# Designing a minibinder against a DUF2258 protein

The target is a DUF2258 domain-containing protein from TACK group archaea, or possibly one domain of it: MPTLSTGLIIAGAYADKLRRTLFAQLSDRVKSGEIDSKEVARAAAEVNQLLFNIIVEDLKMNKGDVVRVRVDYEIEGSQIKWNYSTLQLEAFKRIDDNQVMDVVKKRIQELG

The starting binder has 73 residues: DDELVVSVSFGEDEENTLKLYYDSDEDRYYAEYGGETYYLDEDDEEAEKLIDASGDDPDFGYPVDKFLFKILQ

In silico complex, binder last:
Amino acid sequence: MPTLSTGLIIAGAYADKLRRTLFAQLSDRVKSGEIDSKEVARAAAEVNQLLFNIIVEDLKMNKGDVVRVRVDYEIEGSQIKWNYSTLQLEAFKRIDDNQVMDVVKKRIQELG
Amino acid sequence: DDELVVSVSFGEDEENTLKLYYDSDEDRYYAEYGGETYYLDEDDEEAEKLIDASGDDPDFGYPVDKFLFKILQ
């Protein structure tokens, strides 16, 4: 059962990364005619819509945050079927850069 | 005469490129994807969102996928 994984990626890029990864994984099957590129695009849109509802609407993540998406899928005939029971989402909130640098500056000052 | 307004590639092949055109004679948009042409209604909301997103990515790149979902129904 093939697996789609974005790896750790900036949350603002999740949809592009997922779509490009799926097309890359299925490139040979699209070139051979086993799967229509329109079906690959449809499948990517399906899961990206679900992830938008979760990442953006429910979790209200910022574009500079980080996510990792992993989900298995099957190819049945010429159709892609996501196995949503395998969907794994990791979500990482970025600490504000100003707050981080304030801490860094305080510690540096303590050295000197 | 037709103006290419949006071009988004998903891979190396031309058939994996979404293109949105404006037809000035008919005053409407149409899309090409996967060797097919999809004519759009006047004032198509999803096409307008795709155009807005093509320069910047205000909605996490999602408008591309939402537009594809619409035309591939």
């Amino acid at each position: 059962m093939p697996t789609l994984s974005t790896g750790l990626i900036i949350a603002g890029a999740y949809a592009d990364k997922l779509r490009r990864t799926l097309f890359a994984q299925l490139s040979d099957r699209v070139k051979s005619g086993e799967i229509d590129s329109k079906e690959v695009a449809r499948a990517a849109a399906e899961v990206n819509q679900l992830l938008f509802n979760i990442i953006v609407e429910d979790l209200k993540m910022n574009k500079g945050d980080v996510v990792r998406v992993r989900v298995d899928y099957e190819i049945e005939g010429s159709q892609i079927k996501w196995n949503y029971s395998t969907l794994q989402l990791e979500a990482f909130k970025r600490i504000d850069d100003n707050q981080v640098m304030d801490v860094v500056k305080k510690r540096i000052q303590e050295l000197g | 005469d037709d103006e290419l307004v949006v071009s988004v590639s998903f891979g190396e092949d031309e058939e994996n490129t979404l293109k949105l055109y404006y037809d000035s004679d008919e005053d409407r948009y149409y899309a090409e994807y996967g060797g097919e042409t999809y004519y759009l209604d006047e004032d198509d909301e999803e096409a307008e969102k795709l155009i807005d997103a093509s320069g910047d990515d205000p909605d996490f790149g999602y408008p591309v996928d939402k537009f594809l979902f619409k035309i591939l129904q």

The site is largely helical. Binder Phe10 lies against target Arg19 and Phe23, while the binder's second helix runs past target Ala45, Asn48, Gln49 and Phe52. All structures and outcomes here reflect a model's predictions, not laboratory measurements. Each step mutates the parent sequence, the best binder up to that point.

## The Arg19 region and neighboring loops

Step 1 mutates phenylalanine 10 to aspartate and aspartate 65 to threonine, and predicted affinity is lower. No reliable pose emerges. In the parent, Phe10 covers target Arg19 and Phe23, while Asp65 forms a salt bridge with Arg19 and a hydrogen bond with Asn48. Losing either the ring or that charge could be responsible.

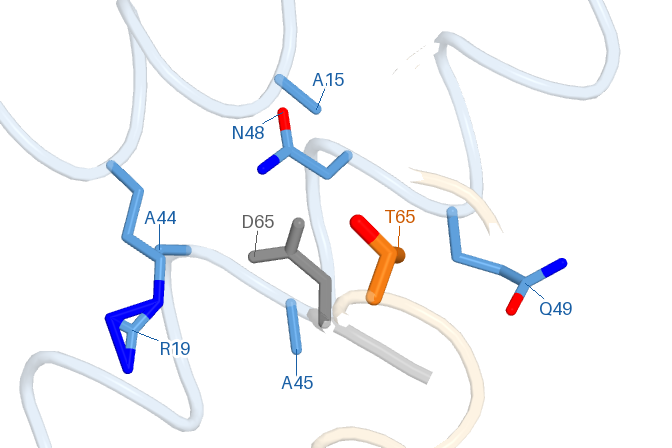
Aspartate 65 to threonine near target Arg19 and Asn48, with the old side chain gray, the new one orange and target residues blue. Throughout, dashed lines are the polar contacts of just the one model drawn; the text goes by what most predictions agree on, which may be fewer bonds.

Step 2 changes glycine 34 to alanine, aspartate 57 to phenylalanine and phenylalanine 60 to threonine, leaving predicted affinity about level. Ala34 meets target Lys38, but Thr60 gives up most of the ring's packing around target Tyr14 and Val56, and backbone hydrogen bonds to target Lys63 disappear. That patch may be dispensable.

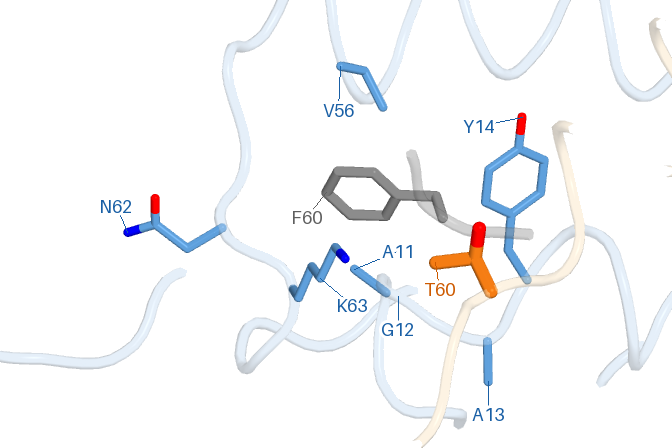
Phenylalanine 60 to threonine near target Tyr14, Val56 and Lys63.

Step 3, phenylalanine 60 to glycine with phenylalanine 69 to leucine, is predicted to stabilize the complex greatly and becomes the parent sequence. The binder loop leaves target Lys63, and its Asp59 settles against target Asp16. Leu69 keeps target Ala45 and adds Gln49. A more flexible loop, a better-fitting helix side chain, or both may explain the gain.

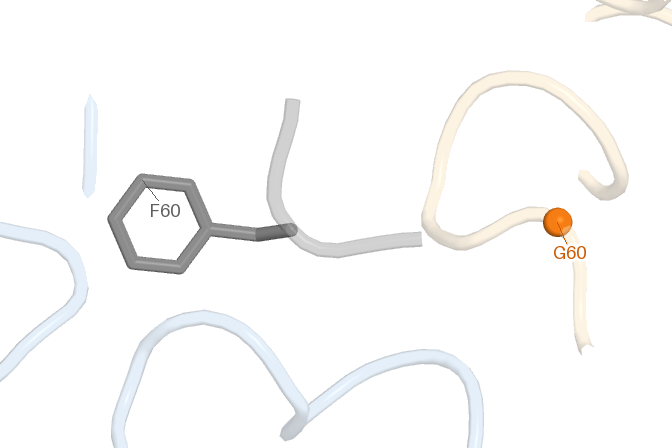
Phenylalanine 60 to glycine, with the old binder overlaid on the new pose.

## The second helix and surrounding contacts

Step 4 takes phenylalanine 10 to isoleucine and leucine 72 to lysine, and strongly underperforms in silico. The pose becomes uncertain. Leu72 packs against target Lys38, Ala41 and Arg42 in the parent, so a lysine there may be repelled, while Ile10 lacks the ring that meets target Phe23.

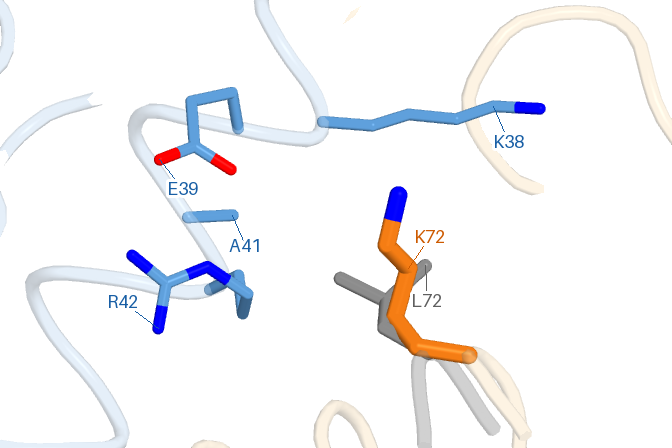
Leucine 72 to lysine near target Lys38, Ala41 and Arg42.

With valine 64 to methionine and leucine 68 to glutamate in step 5, predicted affinity falls sharply. The model cannot place this binder reliably. Val64 normally rests on target Arg19, and Leu68 grazes target Ala41 and Ala45, whose methyl groups would offer a carboxylate no partner.

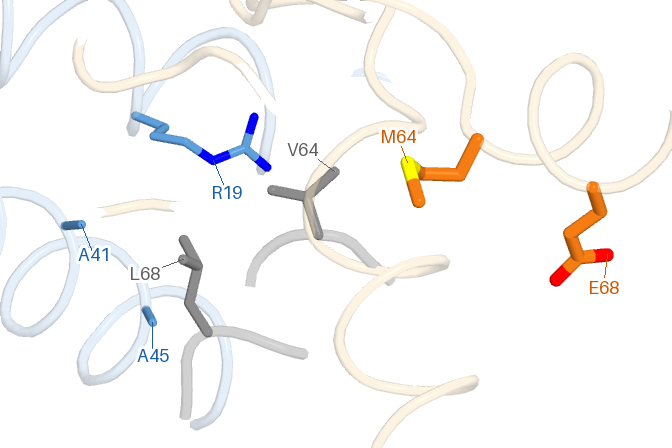
Valine 64 to methionine and leucine 68 to glutamate, overlaid on the parent pose near target Arg19, Ala41 and Ala45.

Step 6 pairs phenylalanine 10 to asparagine with aspartate 13 to leucine and underperforms in silico. Asn10 keeps both target neighbors and hydrogen-bonds to Arg19, while Leu13 reaches target Val30 and Lys31. These gains may not repay the lost ring, or the contacts that binder Glu36 and Asp59 give up.

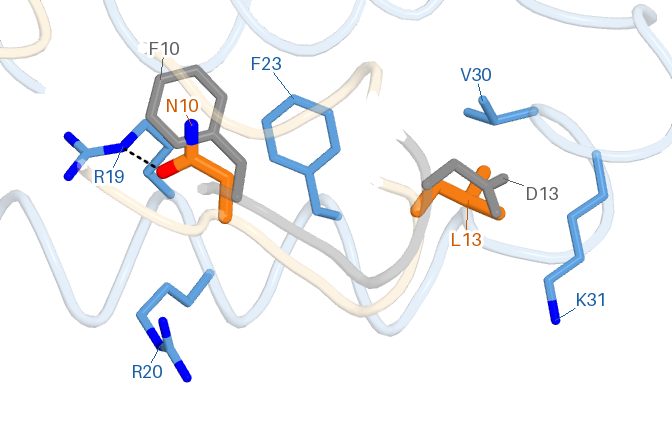
Phenylalanine 10 to asparagine and aspartate 13 to leucine near target Arg19, Phe23, Val30 and Lys31.

Aspartate 65 to lysine and leucine 72 to tyrosine, in step 7, are predicted to destabilize the complex severely. There is no dependable pose to inspect. Lys65 would put a positive charge where the parent pairs with target Arg19, and Tyr72 may be too bulky.

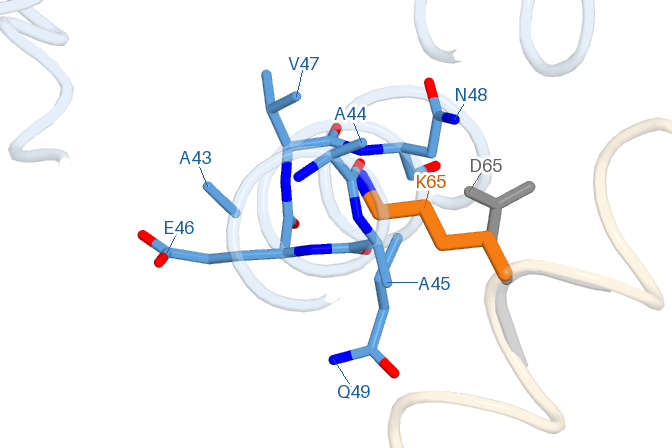
Aspartate 65 to lysine, overlaid on the parent pose near target Ala45 and Asn48.

Step 8 combines aspartate 65 to lysine with tyrosine 38 to arginine, and predicted affinity is again far lower. The binding mode is unresolved. The shared charge reversal is the natural suspect, although binder Arg38 also brings positive charge toward target Lys38, which the tyrosine only brushes.

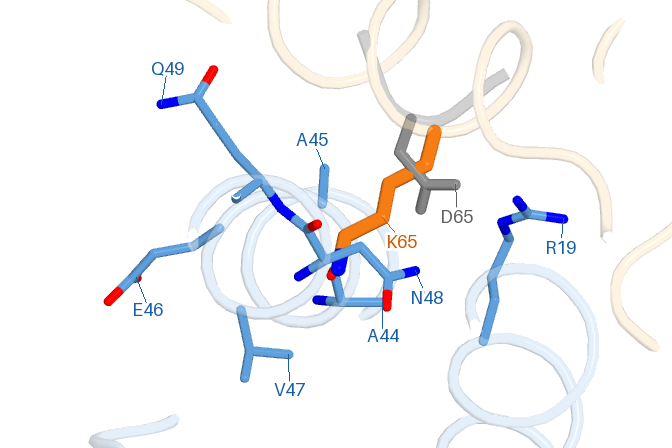
Aspartate 65 to lysine, overlaid on the parent pose near target Arg19 and Asn48.

In step 9, aspartate 57 to glutamate with aspartate 65 to alanine underperforms badly in silico. It too lacks a trustworthy pose. Glu57 preserves the charge found near target Asp16, whereas Ala65 can bond with neither target Arg19 nor Asn48. This suggests that removing the carboxylate is costly even without reversing its charge.

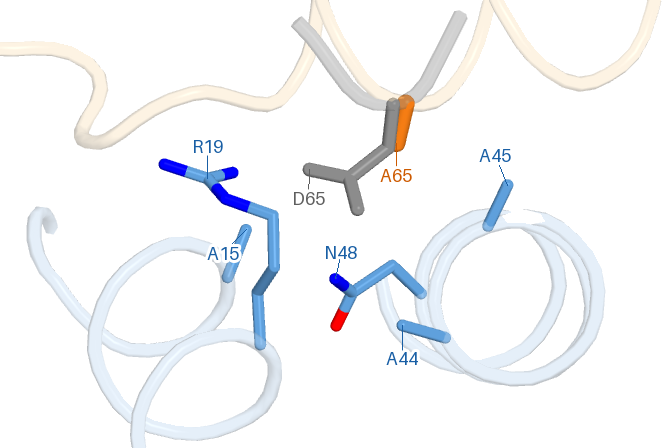
Aspartate 65 to alanine near target Arg19 and Asn48.

## Around target Asp16 and Lys38

Step 10 mutates glutamate 36 to isoleucine and aspartate 59 to asparagine, with predicted affinity essentially unchanged, so the parent stays. Ile36 still packs against target Lys38. Asn59 escapes the like charge of target Asp16 but loses a salt bridge to Arg20 and a backbone hydrogen bond to Arg19, effects that may cancel.

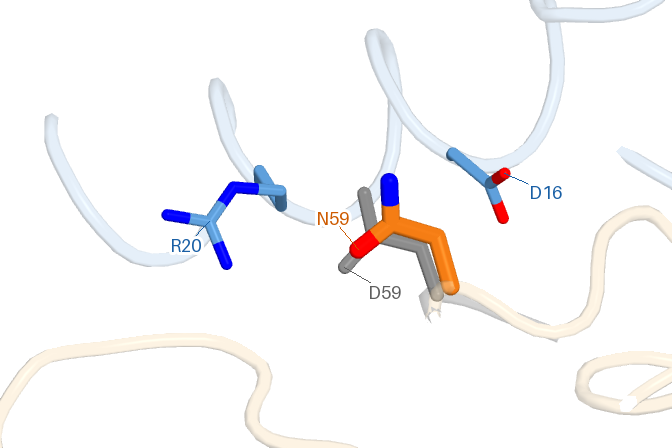
Aspartate 59 to asparagine near target Asp16 and Arg20.

For step 11, aspartate 13 to asparagine with valine 64 to isoleucine, predicted affinity drops. Both residues keep their target neighbors, Lys31 and Arg19 respectively, and only binder Glu36's contact with target Lys38 is lost. The contacts offer little explanation.

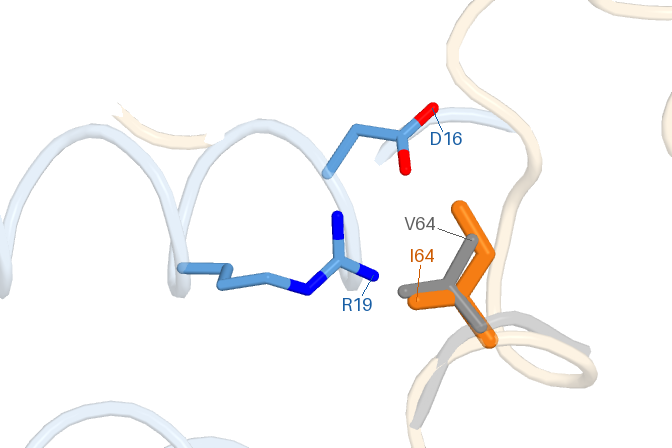
Valine 64 to isoleucine near target Asp16 and Arg19.

Step 12, tyrosine 38 to leucine with leucine 72 to isoleucine, is predicted to destabilize the complex considerably. Leu38 makes no lasting contact, while Ile72 retains target Lys38, Ala41 and Arg42. Binder Leu69 shifts from target Gln49 to Arg42, and binder Tyr33 leaves target Ser37. Altered packing may reseat the binder, but the size of the loss is unexplained.

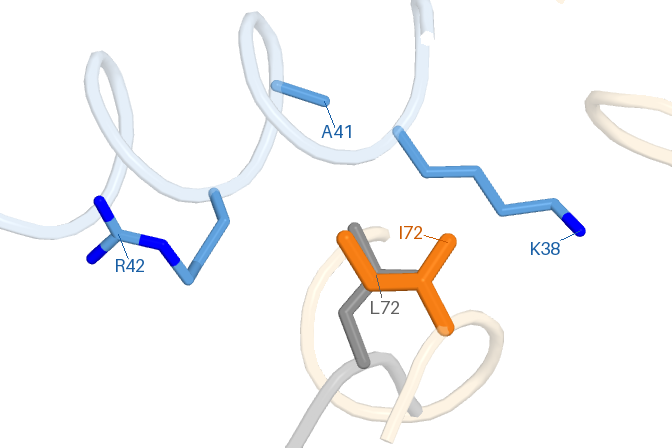
Leucine 72 to isoleucine near target Lys38, Ala41 and Arg42.

## The Phe52 end of the site and the adjoining loop

Step 13 introduces serine 9 to methionine, glycine 55 to lysine and tyrosine 62 to phenylalanine, and outperforms by a wide margin in silico. All three carry forward. Phe62 keeps target Asn48, Gln49 and Phe52, perhaps sparing the cost of burying a hydroxyl. The backbone hydrogen bond to target Arg20 moves from binder position 9 to Gly11, and binder Asn16 and Tyr33 gain hydrogen bonds to target Ser37. Lys55 has no steady contact, and no single mutation can be credited.

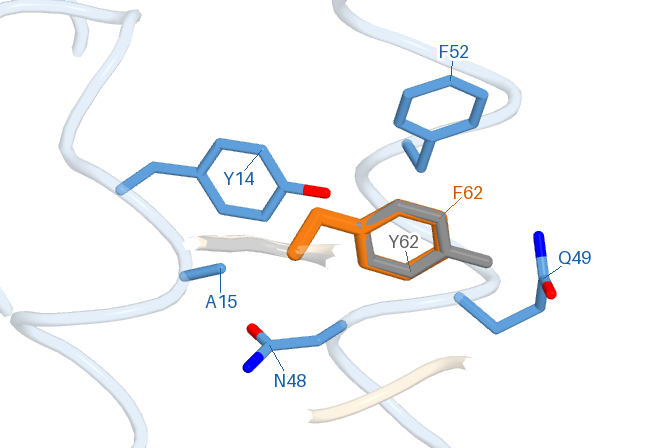
Tyrosine 62 to phenylalanine near target Asn48, Gln49 and Phe52.

Predicted affinity for step 14, which changes aspartate 59 to tryptophan, lysine 66 to glutamine and glutamine 73 to glutamate, is much lower. Trp59 abandons target Asp16, Arg19 and Arg20 for the patch around Tyr14 and Val56. Gln66 loses the hydrogen bond to target Gln49, and Glu73 stays clear of the target. Hydrogen bonds to target Arg20, Ser37 and Lys38 also vanish, suggesting that the new packing disturbs the wider fit.

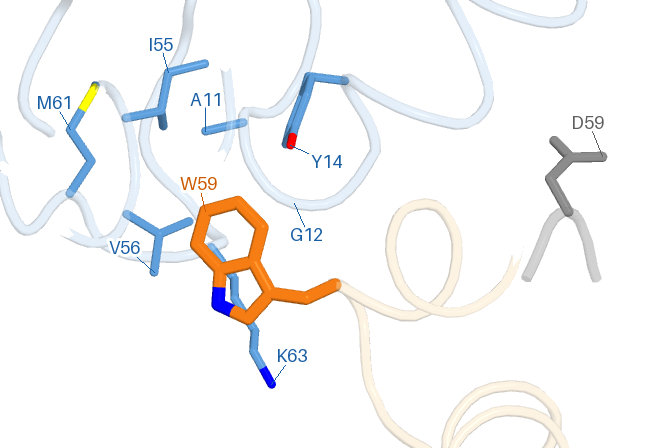
Aspartate 59 to tryptophan near target Tyr14, Val56 and Lys63, with the old binder overlaid on the new pose.

Step 15 mutates glycine 61 to glutamate, phenylalanine 62 to methionine and leucine 68 to methionine, with a large predicted destabilization. Glu61 trades backbone hydrogen bonds to target Asp16 and Arg19 for a salt bridge with target Lys63. Met62 loses target Asn48, and Met68 only skims target Ala41. Loop displacement and looser helix packing may both contribute.

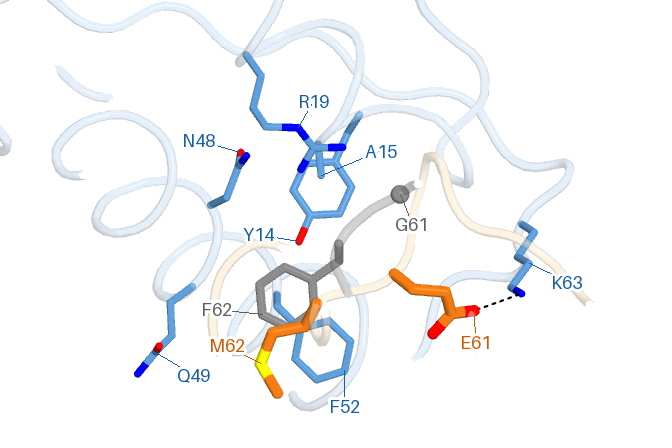
Glycine 61 to glutamate and phenylalanine 62 to methionine near target Arg19, Phe52 and Lys63.

Step 16, lysine 49 to glutamate with aspartate 59 to glutamate, gives higher predicted affinity and becomes the parent sequence. Glu59 keeps the aspartate's contacts, including the salt bridge to target Arg20, and Glu49 has no stable target partner. Hydrogen bonds to target Arg19, Arg20 and Gln49 are lost elsewhere, so contacts do not explain the gain. Longer reach or a more negative binder might suit this basic site.

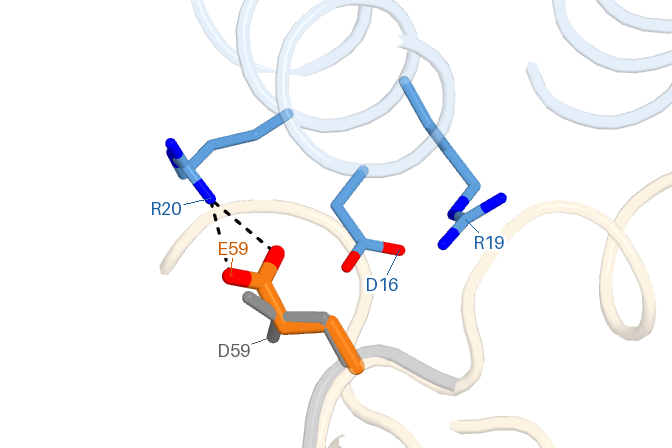
Aspartate 59 to glutamate near target Asp16, Arg19 and Arg20.

Step 17 changes glycine 11 to tyrosine, glycine 61 to tryptophan and leucine 72 to aspartate, and heavily underperforms in silico. Tyr11 gains packing around target Phe23. Trp61 exchanges its backbone hydrogen bond to target Asp16 for broad contact around Tyr14, Phe52 and Val56, while Asp72 retains only a glancing touch on target Arg42. The added bulk apparently cannot make up for what is displaced.

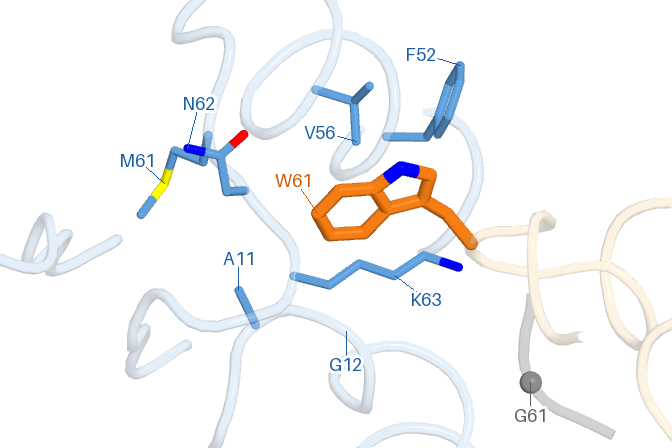
Glycine 61 to tryptophan near target Phe52, Val56 and Lys63, with the old binder overlaid on the new pose.

## What the target wants from a binder

The best design comes from step 16 and includes the mutations of steps 3 and 13. It has a confidently modeled interface and far outperforms the start in silico: DDELVVSVMFGEDEENTLKLYYDSDEDRYYAEYGGETYYLDEDDEEAEELIDASKDDPEGGFPVDKFLLKILQ

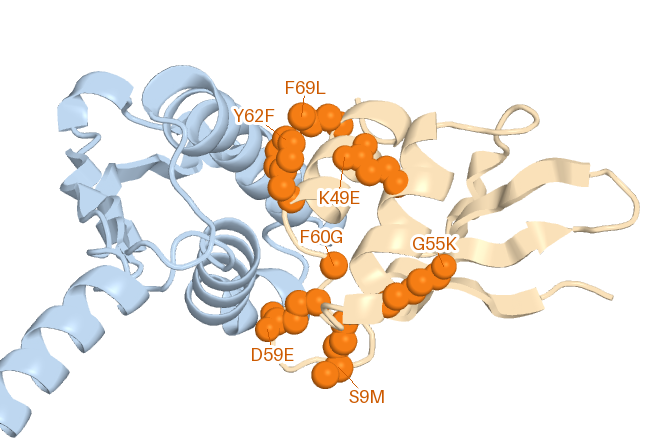
The final complex, with the target pale blue, the binder pale orange and side chains that differ from the start as orange spheres.

Most mutations are tested in groups, so these preferences are inferences. The predictions favor binder Asp65 paired with target Arg19 and Asn48, flanked by Phe10 against target Phe23 and a compact Val64 against Arg19. They also favor binder Phe62 beside target Phe52, with leucines at 68, 69 and 72 along the target surface formed by Ala41, Arg42 and Ala45. Binder Tyr33 adds packing and hydrogen bonds around target Ser37.

In the binder loop, the preferred pattern is glutamate at 59, reaching target Arg20, followed by glycines at 60 and 61, although a neutral residue at 59 appears tolerable. The predictions argue against removing the charge at binder position 65, putting charges at 68 or 72, and adding large side chains that draw the loop toward target Tyr14, Val56 and Lys63.